Designing a Nanobody Against a Tad2 Family Protein

The target was a Thoeris anti-defense protein of the Tad2 family from an unclassified Blautia, possibly a single domain of it. Its site comprised a short helix and neighboring strands and loops.

Target sequence: MNIYNAVKQALQEKKVMYRREVAELLGCNIAVVIKPTNSYGCCVIETVRRMEGKWVVEKAGTLWNPTADDLQAEDWTSLE

Starting nanobody sequence: QVQLVESGGGLVQAGGSLRLSCAASGITLPFNLMAWYRQDPGKQRALVARIMSDGSINYDDSVKGRFTISRDNAKNTVHLQMNSLKPEDTAVYYCNAVLMSRASAYWGQGTQVTVSS

The predicted pose of the binder on its target:
Amino acid sequence: MNIYNAVKQALQEKKVMYRREVAELLGCNIAVVIKPTNSYGCCVIETVRRMEGKWVVEKAGTLWNPTADDLQAEDWTSLE
Amino acid sequence: QVQLVESGGGLVQAGGSLRLSCAASGITLPFNLMAWYRQDPGKQRALVARIMSDGSINYDDSVKGRFTISRDNAKNTVHLQMNSLKPEDTAVYYCNAVLMSRASAYWGQGTQVTVSS
């Protein structure tokens, strides 16, 4: 989905969003996601790692500066 | 503009060696992940080797013991030492990098590796 719909869905469903391309490159044990929010003055990046069957936040609160490519991308996916 | 530039590909006889190199420009932050992918005609790119900034490494089973990935975090460079090459190793090899602080991925243009029997 495009970025507009990804942000809208993530806010409505209290989910995060990510680029499918990036998730495929990182594999199944680590991910980087965008948390759409109005609480920090911008959207934020979270890094999560698979540990003992659970996703554990490894780093949070990094400010997200979208590129022109990010704004035009159509491989945005919204997940929990 | 971030660019990845591969070098070191070419033609080699079976049993020979090649060293692929990939250099990044337009960015000073170290990548969280650098990798080599291969693409066979008519197929999707497949992982060959991956190295994380913490030094952890993954290889495809078909290249374990023959290929060695290494990186220089300060220079944002990655290398693939390819030993005991087989005709089955013939493919276009792509450099890949991920920067998690930007949630972004980068690809090189590819370098041809051809292994003659």

Residues are numbered sequentially along each chain, not by an antibody convention. All structures, and all judgments of whether binding rose, fell or held, were computed rather than measured.

At the start, the nanobody's CDR3 loop lay against target Leu25, Leu26, Ile30 and Val32, with further contacts from CDR1, CDR2 and the framework. Each trial altered the best design so far, called the reference. Substitutions always refer to the nanobody.

The first trial put valine in place of Leu33, glutamate in place of Arg102, arginine in place of Ser104 and tyrosine in place of Ala105. Leu33 had rested on target Leu26, while the others, all in CDR3, only grazed the target. Predicted binding went up, and this design became the reference. Val33 kept the Leu26 contact, and Glu102 remained peripheral. Arg104 hydrogen-bonded to the backbone of target Asn65, while Tyr105 covered target Val22 and Leu25 and hydrogen-bonded to target Arg19. The longer side chains probably turned glancing contacts into useful ones, though no substitution was tested alone.

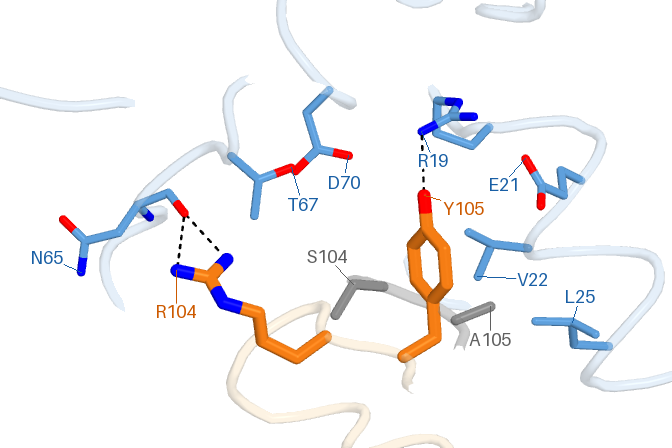
Tyrosine in place of Ala105 and arginine in place of Ser104 near target Arg19, Leu25 and Asn65, with old side chains gray, new ones orange and target residues blue. Throughout, dashed lines are the polar contacts of just the one model drawn; a bond that most other predictions lack is treated as absent in the text.

The second trial put leucine in place of Arg50, phenylalanine in place of Asn96, tyrosine in place of Glu102 and glutamate in place of Arg104. Arg50, in CDR2, had hydrogen-bonded to the backbone of target Glu24 and Leu25. Asn96 touched target Leu25, Glu102 brushed target Ile45, and Arg104 held target Asn65. According to the prediction, the nanobody became far worse at holding the target. No reliable pose emerged. Neither leucine nor glutamate can donate arginine's side-chain hydrogen bonds, a plausible cause.

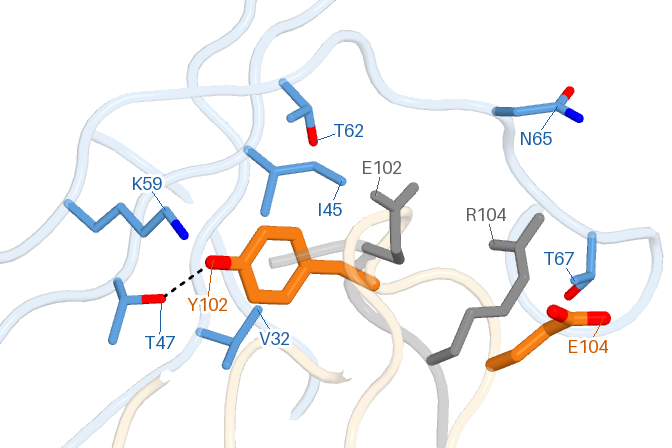
Tyrosine in place of Glu102 and glutamate in place of Arg104, with target Ile45, Thr62 and Asn65.

The third trial placed phenylalanine at both Arg50 and Tyr105, and serine at Arg104, changing residues that had hydrogen-bonded to the target's helix backbone, Arg19 and Asn65 respectively. The combination was worth a look, because it greatly impaired predicted binding. The model could not place it with confidence. Phenylalanine retains tyrosine's ring but supplies no hydrogen-bond donor at either position, which may have mattered.

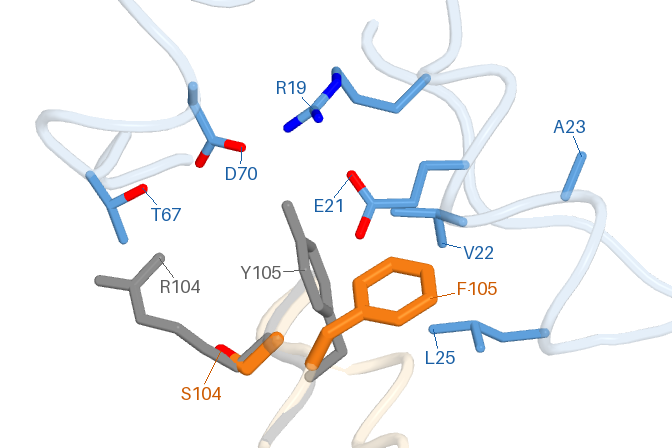
Phenylalanine in place of Tyr105 and serine in place of Arg104, laid onto the reference pose near target Arg19, Val22 and Thr67.

The fourth trial put glutamate in place of Arg50, aspartate in place of Asn96, threonine in place of Val98 and leucine in place of Tyr105. All had contacted target Leu25, and Val98 also met target Leu26. Predicted binding fell steeply, leaving no dependable pose. Acidic and polar groups probably suited the target's leucines and backbone oxygens poorly.

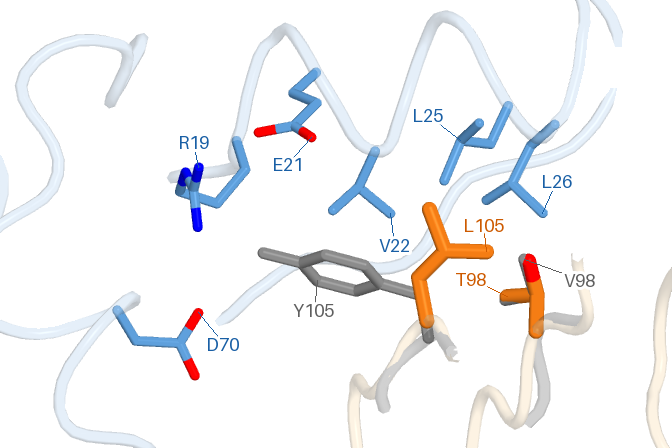
Leucine in place of Tyr105 and threonine in place of Val98, laid onto the reference pose beside target Val22, Leu25 and Leu26.

The fifth trial put tyrosine in place of Asn96 and Met100, asparagine in place of Val98 and methionine in place of Ala103. These CDR3 residues had covered a nonpolar stretch, with Asn96 and Val98 on target Leu25, Met100 on target Leu26, Ile30 and Val32, and Ala103 on target Ile45. The modelled nanobody was much worse at holding the target, and its placement was uncertain. Crowding by the rings or burial of the polar asparagine could have been responsible.

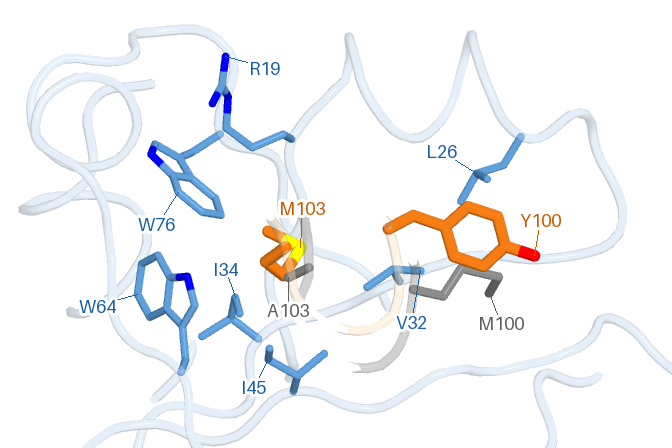
Tyrosine in place of Met100 and methionine in place of Ala103, with target Leu26, Val32 and Ile45.

The sixth trial addressed the same stretch with threonine in place of Val98, leucine in place of Met100 and methionine in place of Ala103. The set merited attention for sharply weakening predicted binding. Again there was no trustworthy pose. Threonine resembles valine in shape but would bring a hydroxyl against target Leu25 and Leu26, making it a reasonable suspect.

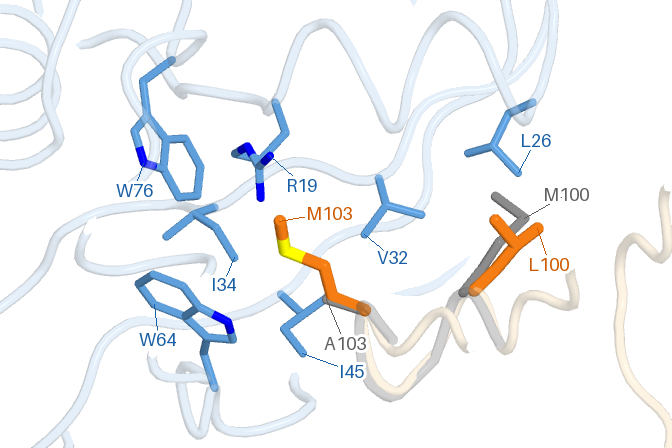
Leucine in place of Met100 and methionine in place of Ala103, with target Leu26, Val32 and Trp64.

The seventh trial put leucine in place of Met100, arginine in place of Glu102, serine in place of Arg104 and proline in place of Tyr105. The old residues had met, among others, target Val32, Ile45, Asn65 and Arg19 respectively. Predicted binding went down. Leu100 still covered target Leu26, Ile30 and Val32, Arg102 made only glancing contacts, and Pro105 lay on the target helix. Ser104 hydrogen-bonded to target Arg19 and Asp70, but the bond to Asn65 disappeared, as did that from nanobody Arg50 to target Glu24. The new bonds apparently failed to compensate.

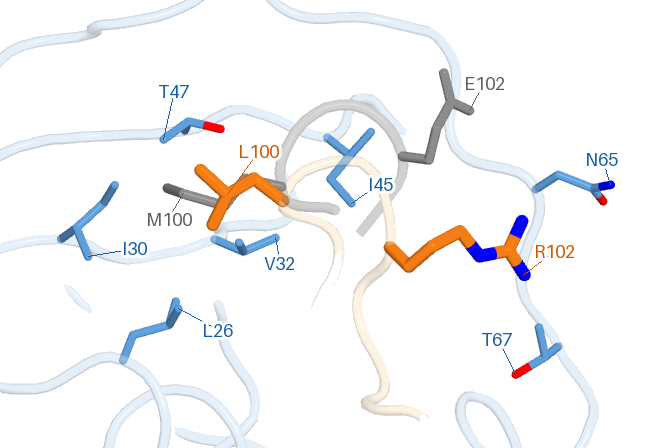
Leucine in place of Met100 and arginine in place of Glu102, with target Ile30, Val32 and Asn65.

The eighth trial put leucine in place of both Met52 and Met100, and aspartate in place of Ser53. Both methionines had touched target Ile30, while Ser53, in CDR2, had no steady partner. By the prediction, the nanobody became better at holding the target, and this design replaced the reference. Both leucines kept contact with Ile30. Asp53 formed a salt bridge with target Arg49, despite the like charge of target Glu58 nearby, and nanobody Tyr105 now hydrogen-bonded to target Glu21 instead of Arg19. The salt bridge was a likely contributor, although it was not isolated.

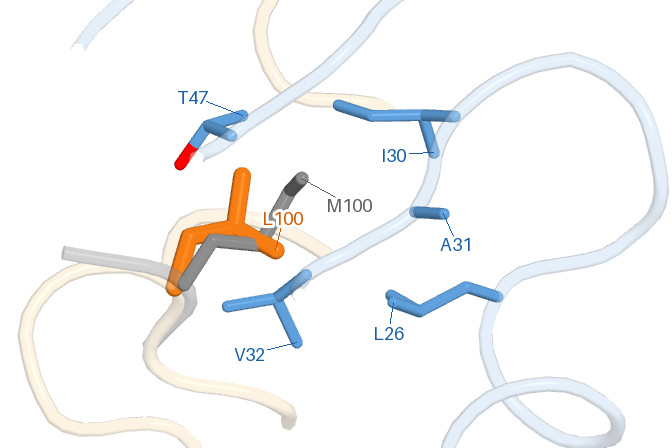
Leucine in place of Met100, with target Leu26, Ile30, Val32 and Thr47.

The ninth trial put leucine in place of Val33, methionine in place of Leu52, lysine in place of Asp53 and serine in place of Ala103. The old residues had met target Leu26, Ile30, Arg49 and Val32 respectively. The variant was instructive, because it severely impaired predicted binding and yielded no convincing pose. Leu33 and Met52 had been accommodated earlier, so suspicion fell on lysine facing the positive Arg49 and on serine against a nonpolar surface.

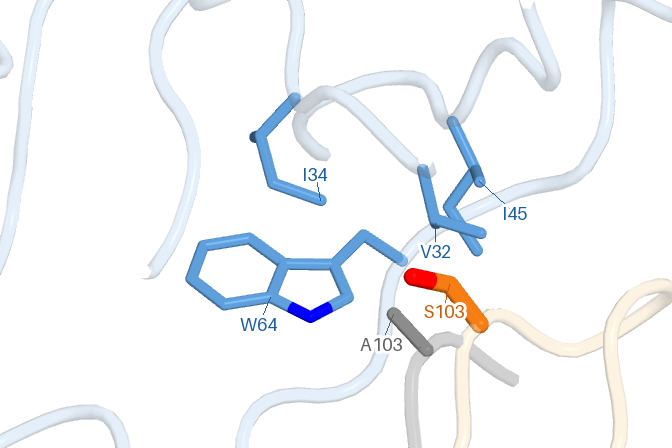
Serine in place of Ala103, with target Val32, Ile34, Ile45 and Trp64.

The tenth trial put serine in place of Pro30 and glutamate in place of Phe31 in CDR1, and threonine in place of Ser56 in CDR2. None had touched the target consistently. Predicted binding stayed about where it was, and the reference was retained. The new side chains found no lasting partners either, which probably explained the lack of effect.

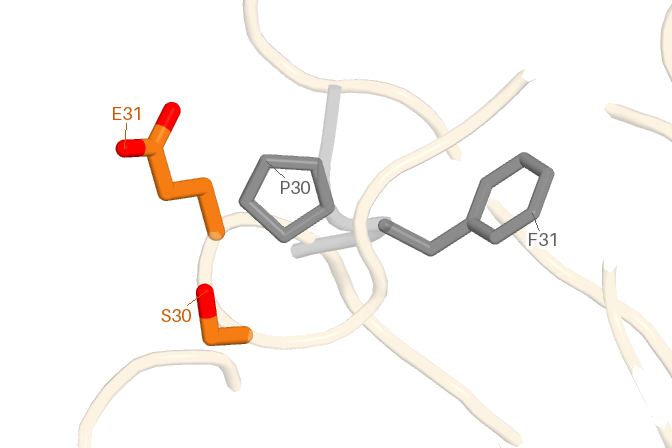
Glutamate in place of Phe31 and serine in place of Pro30, with the old nanobody laid onto the new pose and no target residue close enough to draw.

The eleventh trial put lysine in place of Arg50, asparagine in place of Asp54 and phenylalanine in place of Tyr105. Arg50 had bonded to the target helix backbone, Asp54 had formed its own salt bridge with target Arg49, and Tyr105 had bonded to target Glu21. According to the prediction, the nanobody held the target far less well, with no reliable pose. Each substitution looked conservative, yet each removed a potentially important group: a guanidinium, a negative charge or a hydroxyl.

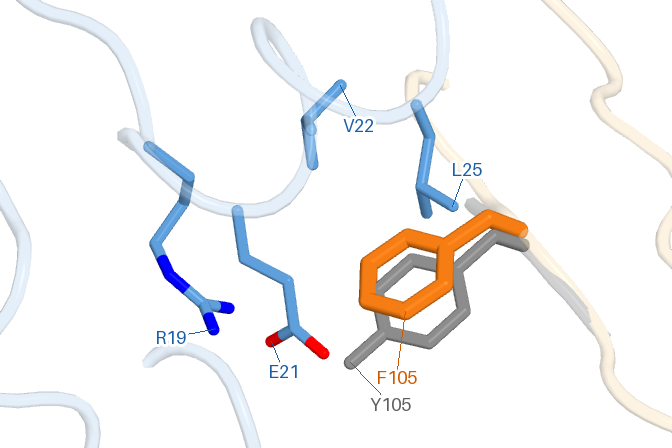
Phenylalanine in place of Tyr105, with target Arg19, Glu21, Val22 and Leu25.

The twelfth trial put methionine in place of Arg50, alanine in place of Leu100 and aspartate in place of Tyr105. Arg50 and Tyr105 had gripped the target helix, and Leu100 had covered target Leu26, Ile30 and Val32. The change deserved notice for greatly reducing predicted binding. No pose was credible. Besides the loss of arginine's hydrogen bonds, alanine probably left a gap, and aspartate may have repelled target Glu21.

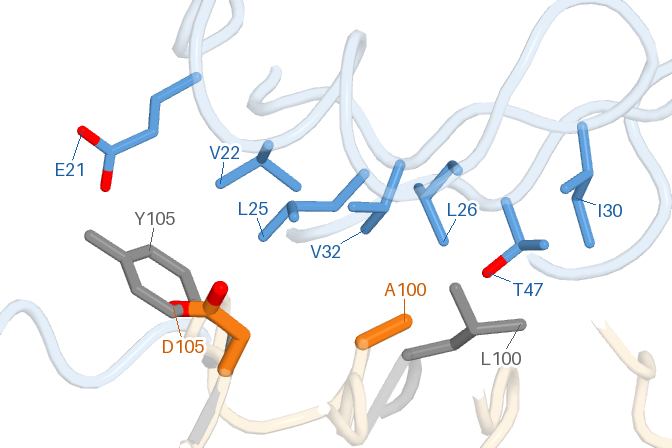
Alanine in place of Leu100 and aspartate in place of Tyr105, laid onto the reference pose near target Glu21, Leu26 and Val32.

The thirteenth trial put proline in place of Leu52, glutamine in place of Asp53 and phenylalanine in place of Leu100. The leucines had shared target Ile30, and Asp53 had paired with target Arg49. Predicted binding dropped a long way. Phe100 kept leucine's contacts and reached target Thr47, but Pro52 and Gln53 had no steady partners, and nanobody Tyr105 lost target Glu21. The losses in CDR2 probably outweighed anything the ring offered.

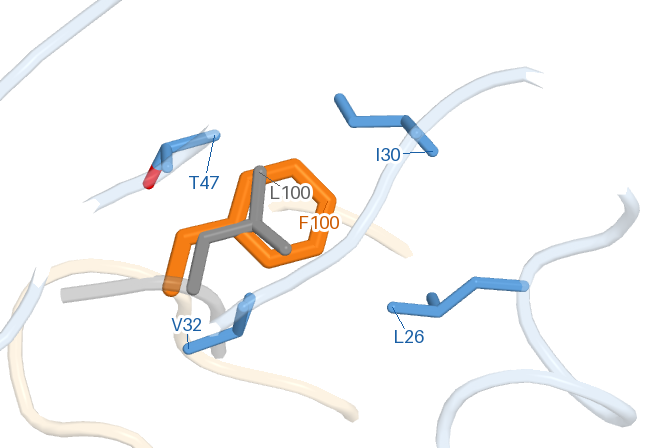
Phenylalanine in place of Leu100, with target Leu26, Ile30, Val32 and Thr47.

The fourteenth trial put glycine in place of Leu29, glutamate in place of Phe31 and methionine in place of Ala103. The CDR1 pair had lacked steady contacts, while Ala103 lay on target Val32 and Ile45. The modelled nanobody was better at holding the target and became the reference. Gly29 remained free, Glu31 formed a salt bridge with target Lys59, and Met103 reached target Val32, Ile34, Trp64 and Trp76, plausibly filling a hydrophobic recess. Context evidently mattered, since Glu31 had found no partner in the tenth trial and Met103 had appeared in two weaker designs. Both of those also carried a polar residue at position 98, strengthening the suspicion against it.

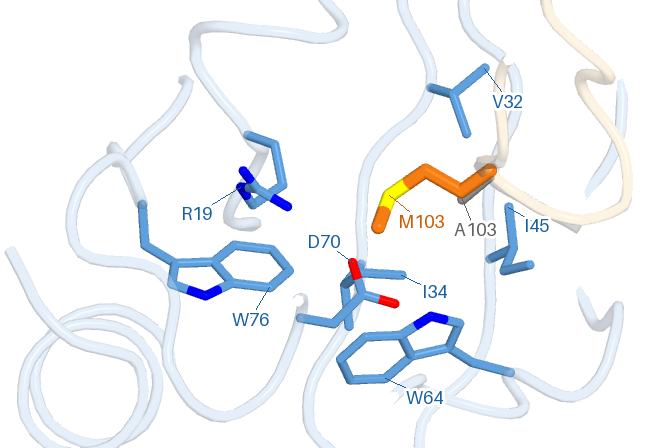
Methionine in place of Ala103, with target Val32, Ile34, Trp64 and Trp76.

The fifteenth trial put isoleucine in place of Asp53, serine in place of Leu100 and proline in place of Ser101. Asp53 had paired with target Arg49, Leu100 had covered the patch around target Ile30, and Ser101 had hydrogen-bonded to target Lys59. The set was worth a look, because it badly impaired predicted binding. The pose could not be established, but a nonpolar group facing a charge and a polar group facing a hydrophobic patch were both likely mismatches.

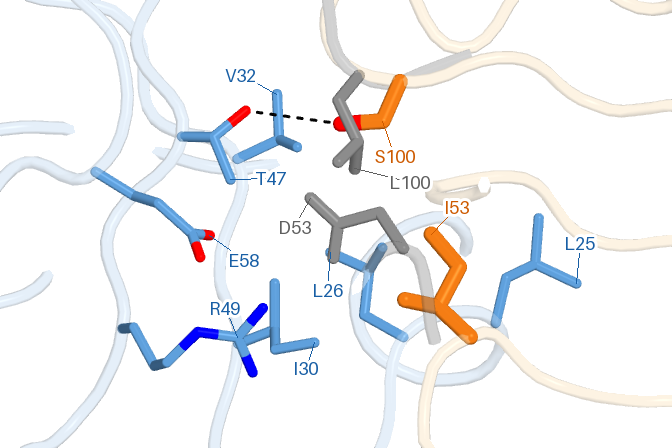
Serine in place of Leu100 and isoleucine in place of Asp53, with target Ile30, Val32 and Arg49.

The sixteenth trial put methionine in place of Leu52, asparagine in place of Asp53, glycine in place of Leu100 and tryptophan in place of Tyr105. The leucines had met target Ile30, Asp53 target Arg49, and Tyr105 the target helix. Predicted binding fell sharply, without a dependable pose. Glycine offers no side chain for packing and asparagine no charge for pairing, so either could have contributed, as could tryptophan's bulk.

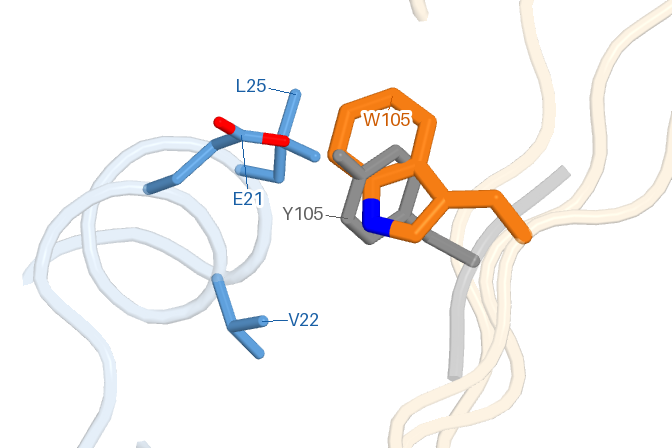
Tryptophan in place of Tyr105, with target Glu21, Val22 and Leu25.

The seventeenth trial put isoleucine in place of Leu52, aspartate in place of Leu100 and phenylalanine in place of Ser101. The leucines had rested on target Ile30, and Ser101 had bonded to target Lys59. According to the prediction, the nanobody became far worse at holding the target. Ile52 only skimmed the surface, and Phe101 lay against target Glu46, Lys59 and Thr62. Asp100 left the hydrophobic patch, bonding to target Thr47 and forming a salt bridge with Lys59. New polar contacts apparently could not replace the lost packing.

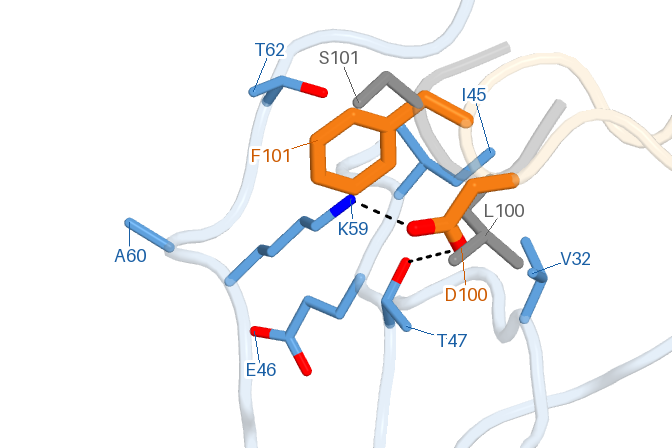
Aspartate in place of Leu100 and phenylalanine in place of Ser101, with target Val32, Thr47 and Lys59.

The best design came from the fourteenth trial and also carried the substitutions of the first and eighth. It was predicted to bind far better than the starting nanobody, with moderate confidence in the modelled interface.

Final nanobody sequence: QVQLVESGGGLVQAGGSLRLSCAASGITGPENVMAWYRQDPGKQRALVARILDDGSINYDDSVKGRFTISRDNAKNTVHLQMNSLKPEDTAVYYCNAVLLSEMRYYWGQGTQVTVSS

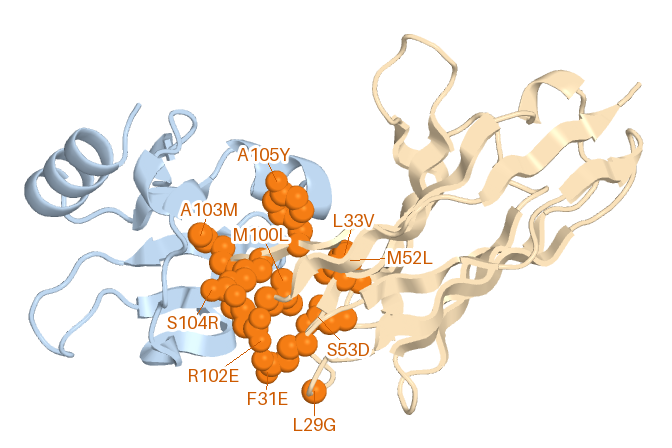
The final complex, with the target pale blue, the nanobody pale orange and side chains that differ from the start as orange spheres.

The predictions favored a hydrophobic center, with nanobody Val33, Leu52, Val98 and Leu100 covering target Leu25, Leu26, Ile30 and Val32, and a long, flexible Met103 reaching toward the target's tryptophans. Framework Tyr37 and Trp107, never varied, also lay on target Leu25. Around this center, they favored Arg50 and Arg104 as donors to the target backbone, Tyr105 against the helix, acidic residues at 53 and 54 facing target Arg49, and Glu31 and Ser101 facing target Lys59.

Because substitutions always came in groups, the warnings apply to patterns more than to single residues. The predictions disfavored designs that replaced Arg50 or Tyr105, made position 98 polar, put a small, charged or aromatic residue at 100, or removed the negative charges facing target Arg49.